Interviewer: A binder at this site has to cover aromatic and aliphatic side chains while accommodating the charges around them. The target is a MaoC-like domain-containing protein from a Deltaproteobacteria bacterium.

Target sequence: MVRITKDTEIGQEFAGKPKKMIWERVWTFSGGVFTSQGWPKKNLHTDIEFAQNLGLPTVGVSATQYLGHMAELMIDLFGEAWLNHGRMSNVKFIKLVVDGDMLVSKAKVVGKEQEGSTVKYVLDIYVENQNHDKVLVGTATGIAG

Starting minibinder: QITLKELLKNLKDLKEKLEAAKTEEEREKILEKIRSVISKFVSKYENLYGRIVAFNRLEDSVFDDQ

Predicted structure:
């Protein structure tokens, strides 16, 4: 059951499942099939010494990984069809995310427009860490109905 | 053939095997196996976000952190 319907109101807010960025998640994401420069090559997402030589306190989390958390929230809100009609735009990565951080994807409805039998929504989107700092901001669209 | 869920449950043991590998060839074989398992799981999904979301949801079921 999707969480956004044709009757959803401007100002409604939604949050995804919290994601603890443990080493296992960070390493498998950036070393596997989702990045072009993963294993066996060391990078700032897979090797603590590599990251520390770049000035990070520990391994950094790939921005593509938590963009994926936002896509998961969009699918929860609009259904699987979001992969076909949805859009994220004006995305800015505004704070470093490292392993051990807890991330929550969030969205707020800021626009709605009737389009025949469907409603198009515009959402402000953001990701917050465990301190409620925004680490990602942007805009998403989705269609209900 | 090992499932992605089983691989994720055993990641600490795999890290130990990688650290104990005596040769680059042995290390690369372990890493290629891991990549192959991940690739086979995600390849049935349409696009990058679909693959990432499927992977994220499986990881949630294994690691279940709140």
């Amino acid at each position: 059951m999707v969480r956004i319907t044709k009757d959803t109101e401007i100002g409604q807010e939604f949050a995804g499942k919290p994601k603890k960025m443990i080493w296992e998640r960070v390493w498998t994401f950036s070393g596997g099939v989702f990045t072009s420069q993963g294993w066996p090559k060391k990078n700032l997402h897979t090797d603590i010494e590599f990251a520390q030589n770049l000035g990070l306190p520990t391994v950094g989390v790939s921005a593509t990984q938590y963009l994926g958390h936002m896509a998961e929230l969009m699918i929860d809100l609009f259904g699987e069809a979001w992969l076909n009609h949805g859009r994220m735009s004006n995305v800015k990565f505004i704070k470093l995310v490292v392993d051990g951080d807890m991330l929550v994807s969030k969205a707020k409805v800021v626009g709605k427009e009737q389009e025949g039998s469907t409603v198009k929504y515009v959402l402000d989107i953001y990701v917050e860490n465990q301190n409620h700092d925004k680490v990602l901001v942007g805009t998403a669209t989705g269609i209900a109905g | 053939q090992i499932t992605l869920k089983e691989l994720l449950k055993n990641l600490k043991d795999l890290k130990e095997k990688l650290e104990a590998a005596k040769t680059e060839e042995e290390r690369e074989k372990i890493l290629e196996k891991i990549r192959s398992v991940i690739s086979k799981f995600v390849s049935k999904y349409e696009n990058l976000y679909g693959r990432i979301v499927a992977f994220n949801r499986l990881e949630d079921s294994v690691f279940d952190d709140q």

What kind of evidence do we have?

Designer: Every structure and outcome here is a prediction, with no measured affinity behind it.

Interviewer: The first mutant is E24H/S39T/I52L. In the binder's second helix, E24 and S39 make no steady contact; in its third, I52 rests on target F29 and T64.

Designer: It is predicted to bind more tightly and becomes the current lead. L52 adds target G68, H24 meets W23, and T39 meets G32. Binder E32 also gains a salt bridge to target K41. Broader packing probably helps, though no single edit can take the credit.

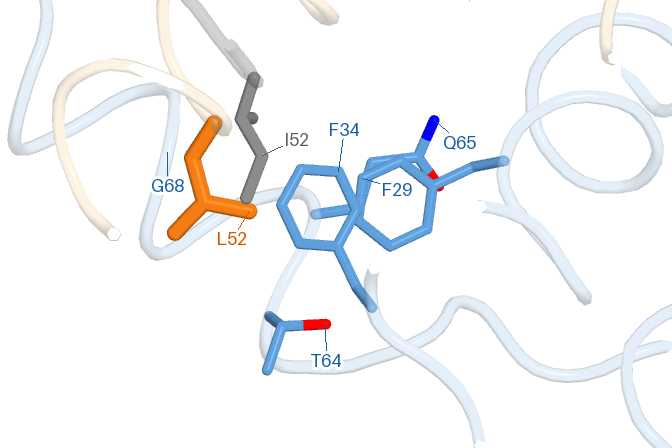
I52L near target F29, T64 and G68, with the old side chain gray, the new one orange and target residues blue. In every panel, a dashed line is a polar contact in that particular model; some don't hold up in repeat predictions, and the text doesn't count them.

Interviewer: What about R35M? This second-helix arginine lies against target W27, T28 and G32 and hydrogen-bonds to the S30 backbone.

Designer: It comes out far behind in the prediction. Methionine touches target T28 and W39, but the hydrogen bond goes, as does binder E32's salt bridge. Arginine seems to supply both a long packing surface and a polar tip.

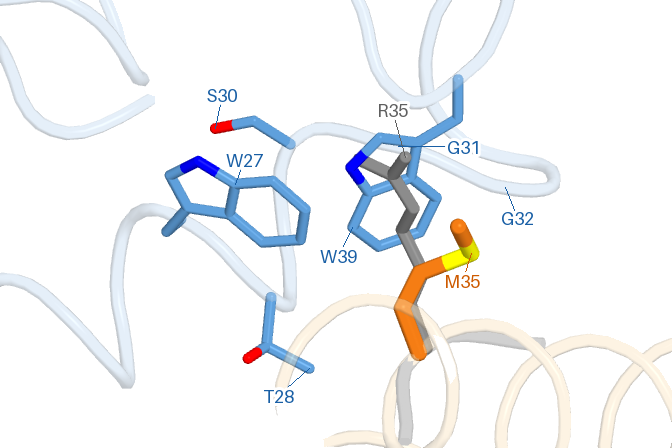
R35M near target W27, T28, S30 and W39.

Interviewer: And N47Q? This loop asparagine hydrogen-bonds to the backbone of target L83.

Designer: The prediction is about level, so N47 stays. Glutamine leans on L83 instead, suggesting that the hydrogen bond is replaceable.

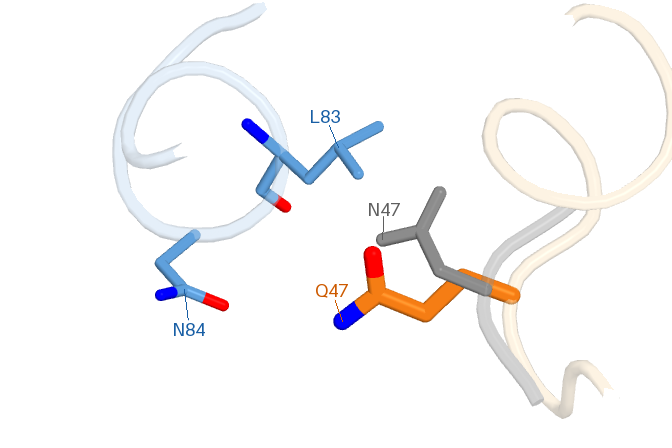
N47Q beside target L83 and N84.

Interviewer: R57K changes a third-helix residue that forms salt bridges with target E72 and E80.

Designer: The edit is predicted to be harmless, but brings no gain and isn't kept. Lysine pairs only with E72, so one bridge may suffice.

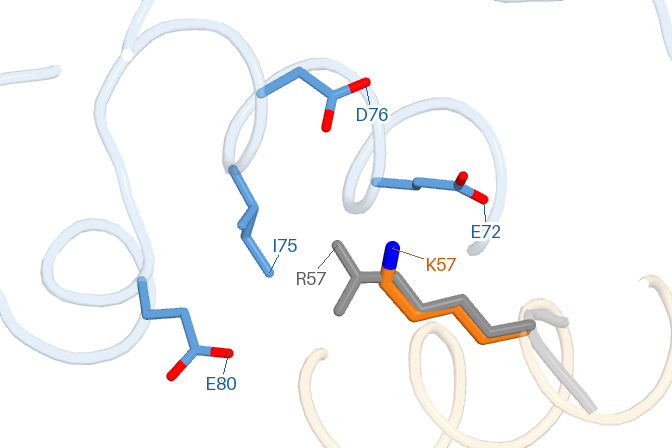
R57K near target E72, D76 and E80.

Interviewer: Take R35W/F55I/D64N. R35 holds the target's S30 backbone, F55 in the third helix covers target T28 and F29, and loop residue D64 pairs with target K17 and R25.

Designer: That is a poorer predicted binder. W35 hydrogen-bonds to target G31 instead, I55 touches F29, V33 and F34, and N64 has no steady partner. Losing arginine or the salt bridges could each contribute.

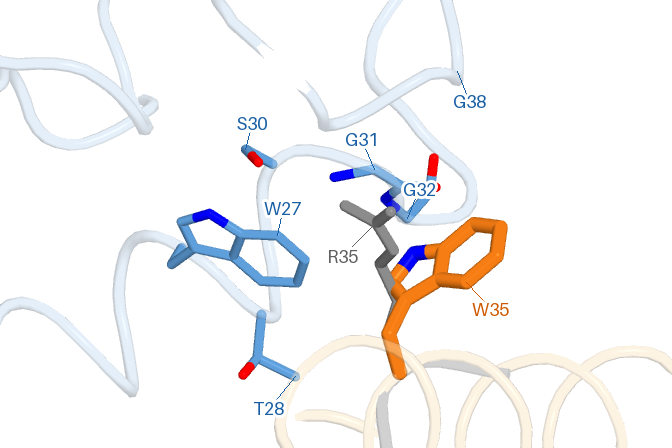
R35W near target W27, S30, G31 and G32.

Interviewer: How does E28M fare? This second-helix glutamate lies against target W23 and W27.

Designer: It ties with the current lead in the prediction and is set aside. Methionine keeps both contacts, while binder H24 and L31 lose target W23 and E32 loses its bridge. Glutamate's charge appears dispensable.

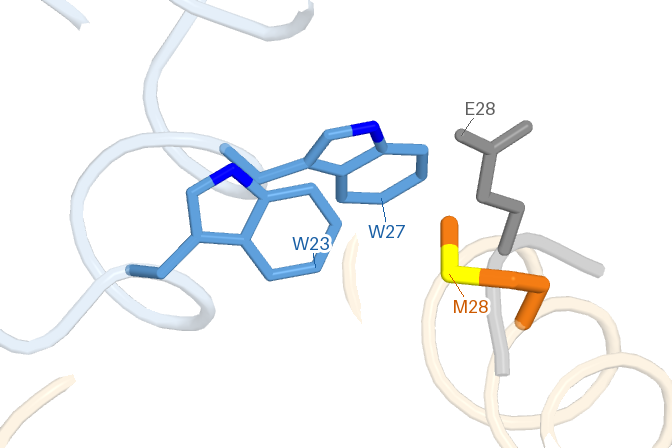
E28M beside target W23 and W27.

Interviewer: And E28Y, against the same tryptophans?

Designer: It is predicted to bind more weakly. Tyrosine touches both, but binder H24 loses target W23 and R35 loses its backbone hydrogen bond. A rigid ring may disturb its neighbors more than a flexible chain does.

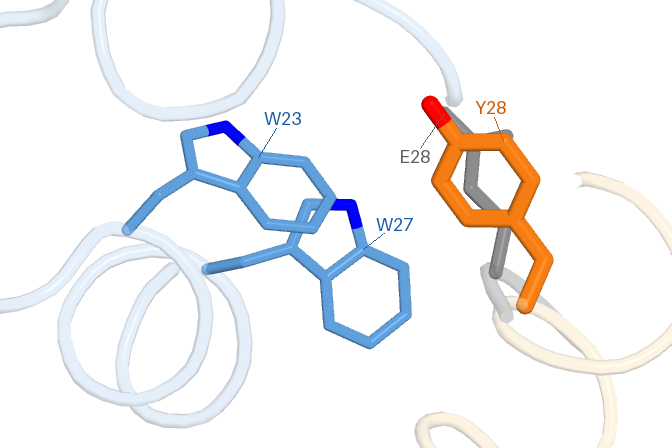
E28Y beside target W23 and W27.

Interviewer: L48T alters a third-helix leucine with no steady target contact.

Designer: Predicted binding hardly changes, and leucine stays. Threonine only grazes target F34, probably too lightly to matter.

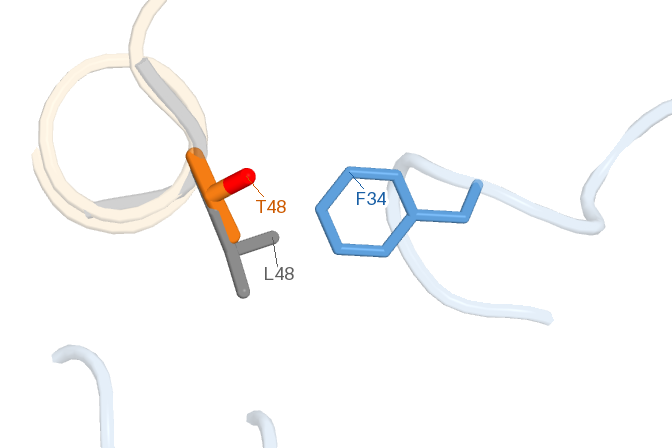
L48T near target F34.

Interviewer: Consider L48V/F55H/D60S. L48 has no steady partner, F55 covers target T28 and F29, and D60 bridges to target K19 and R25 while sitting near the like-charged E72.

Designer: The mutant is about equal by the score and isn't adopted. V48 reaches target F34, H55 adds V33, and S60 hydrogen-bonds to K19 and R25. Relief from repulsion may offset the lost salt bridges, which include binder D64's to target K17.

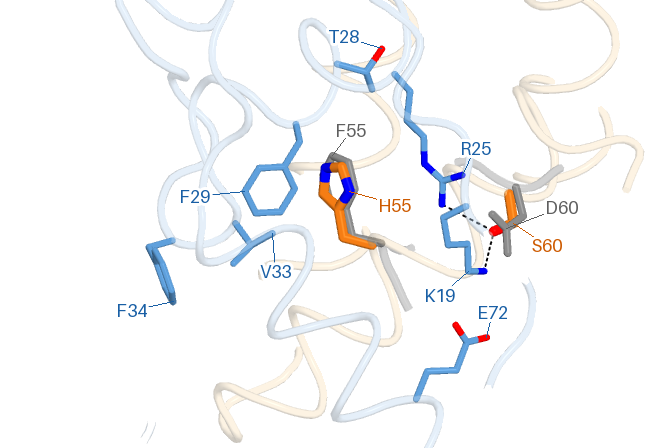
F55H and D60S near target K19, R25, T28, F29 and E72.

Interviewer: What happens with F63M? This ring, late in the third helix, spans target I22, E24, R25 and T28.

Designer: It comes out even in the prediction, so F63 remains. Methionine keeps all but I22, suggesting that another large nonpolar side chain can serve.

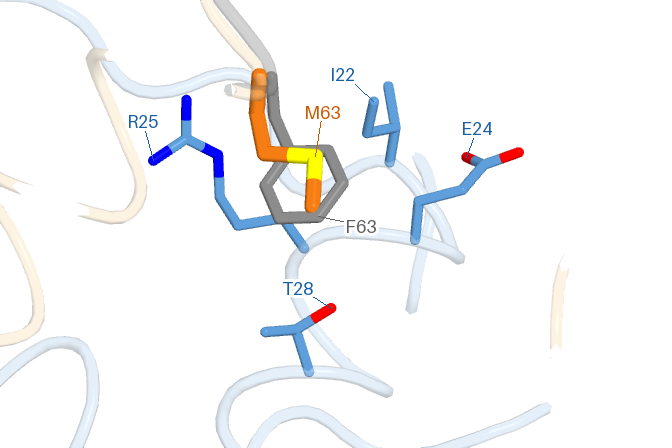
F63M near target I22, E24, R25 and T28.

Interviewer: E32R reverses a second-helix charge. The glutamate touches target W27 and pairs with K41.

Designer: The reversal is predicted to be harmless, though it isn't carried forward. Arginine keeps the W27 contact without the bridge, which therefore seems to contribute little.

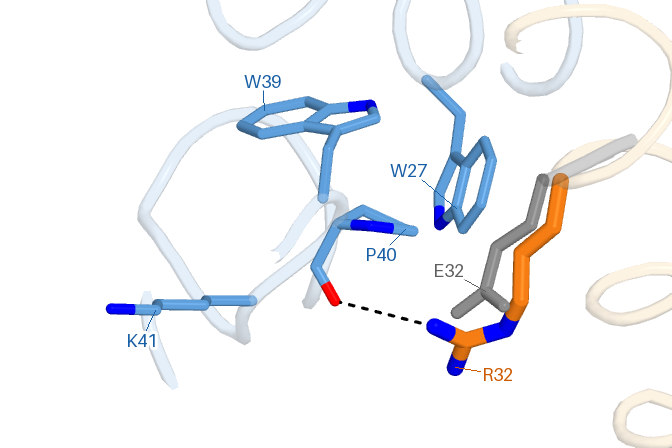
E32R near target W27 and K41.

Interviewer: What of I34M/R35Y/V53I? I34 brushes target T28, R35 holds the S30 backbone, and V53 sits against target A71, E72 and I75.

Designer: It is far inferior by the score. No reliable pose emerges, so contacts can't explain why. Losing R35 is a plausible cause, but the other edits could share the blame.

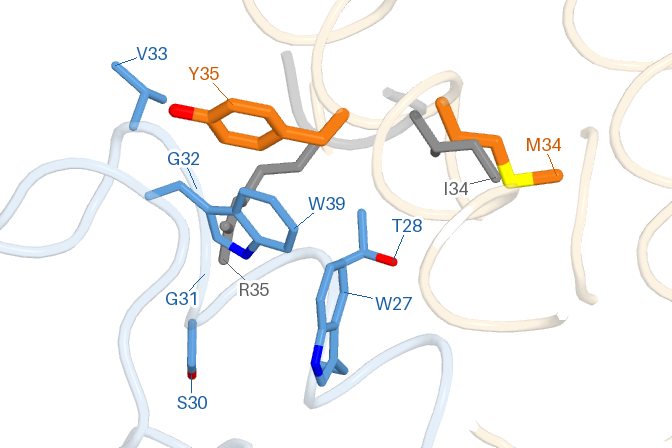
R35Y and I34M near target W27, T28, S30 and G32.

Interviewer: Then L31M/R35S/G50I. L31 nestles against target W23, E24 and W27, R35 spans W27 to G32, and G50 just brushes target L83.

Designer: This mutant is predicted to bind much more weakly. M31 keeps its partners, while S35 hydrogen-bonds to the target's T28 and G32 backbone but loses W27 and S30. I50 presses on L83, and binder N47's hydrogen bond and R57's bridge to E80 disappear. Both the shortening at 35 and the bulk at 50 are suspects.

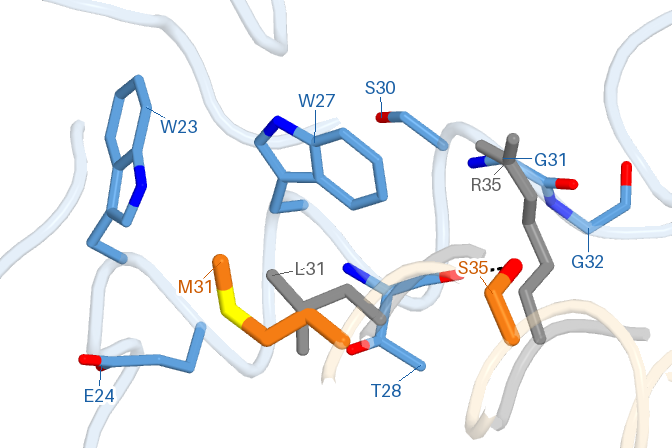
R35S and L31M near target W23, W27, T28 and G32.

Interviewer: F63E puts a charge where the ring covers target I22, E24, R25 and T28.

Designer: That edit is predicted to be harmful. Glutamate forms a salt bridge with R25 and still touches I22, but loses E24 and T28. Since methionine is tolerated, nonpolar coverage seems worth more here than an ion pair.

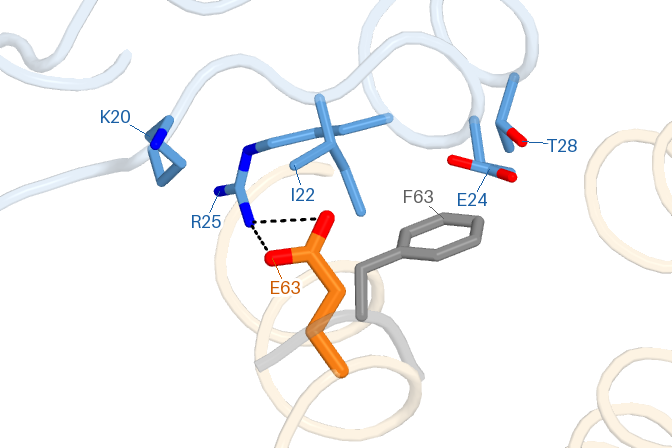
F63E near target I22, E24, R25 and T28.

Interviewer: Y49W/R51L/L52V lies in the third helix. Y49 contacts target L67, A71, W82 and M88, R51 skims V33, and L52 touches F29, T64 and G68.

Designer: It falls behind in the prediction. W49 gains target G68 but loses W82, L51 settles on V33, and V52 gains F34 while losing T64 and G68. The reshaped patch may fit less well, though the edits can't be separated.

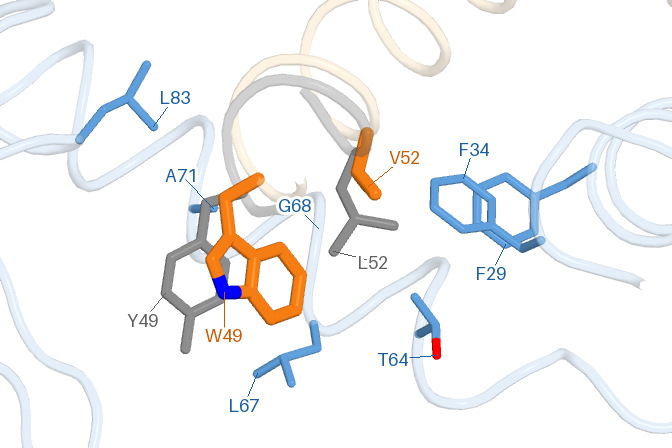
Y49W and L52V near target F29, F34, L67, G68 and A71.

Interviewer: L18N is in the first helix, where the leucine has no steady target contact.

Designer: It is a far poorer predicted binder. Asparagine makes no steady contact either, yet the pose shifts. Binder H24, R27 and E28 lose contacts, while L11 reaches target W27, and L31 and I34 reach W39. Leucine probably supports the binder's own core, which a polar amide would unsettle.

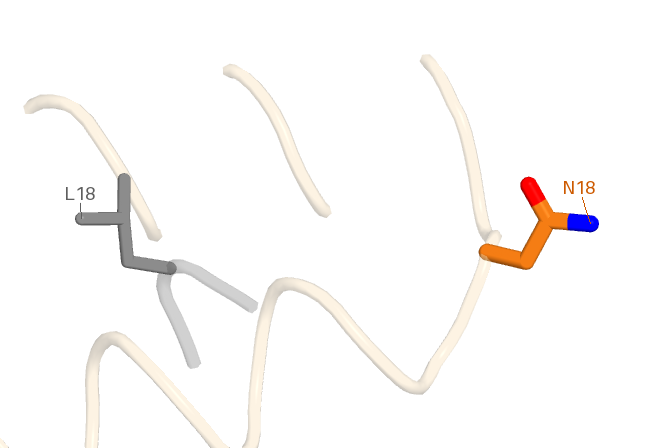
L18N with the old binder laid onto the new pose and no target residue close enough to draw.

Interviewer: And N56T? This third-helix asparagine hydrogen-bonds to target R25, H69 and E72, and also rests on H69.

Designer: It comes out ahead in the prediction and becomes the current lead. Threonine gives up those hydrogen bonds and sits against target K19 and H69, while binder L52 loses T64. Its compact, methyl-bearing side chain may fit better, though the contacts alone don't explain the gain.

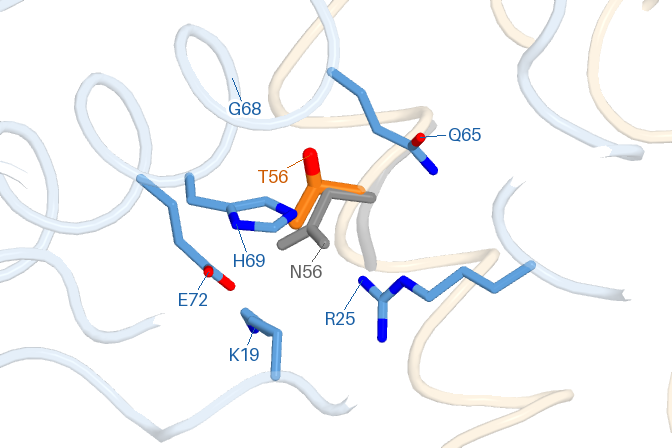
N56T near target K19, R25, H69 and E72.

Interviewer: Which design is best overall?

Designer: The one carrying E24H/S39T/I52L/N56T, which is predicted to bind more tightly than the start and has a confidently modelled interface.

Final sequence: QITLKELLKNLKDLKEKLEAAKTHEEREKILEKIRSVITKFVSKYENLYGRLVAFTRLEDSVFDDQ

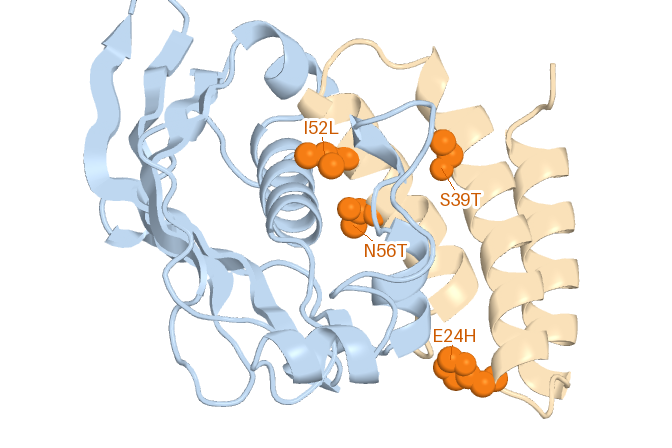
The final complex, with the target pale blue, the binder pale orange and side chains that differ from the start as orange spheres.

Interviewer: So what does this target want from a binder?

Designer: The predictions favor two helices sharing the interface. On the second, L31 and a flexible residue at 28 cover target W23 and W27, and R35 combines packing with a hydrogen bond to the S30 backbone. Every mutant lacking that arginine falls behind, although only one changes it alone.

On the third, Y49, L52, V53 and F55 cover the largely nonpolar surface around target F29, V33, L67 and A71, though their individual roles aren't isolated. Position 56 favors threonine over asparagine, and 63 suits a large nonpolar side chain. Around them, R57 faces the target's acidic residues, while E59, D60 and D64 face its basic ones, but several salt bridges appear expendable.

The predictions argue against replacing R35, putting tyrosine at 28 or glutamate at 63, and swapping L18 for a polar residue, even though it lies away from the interface.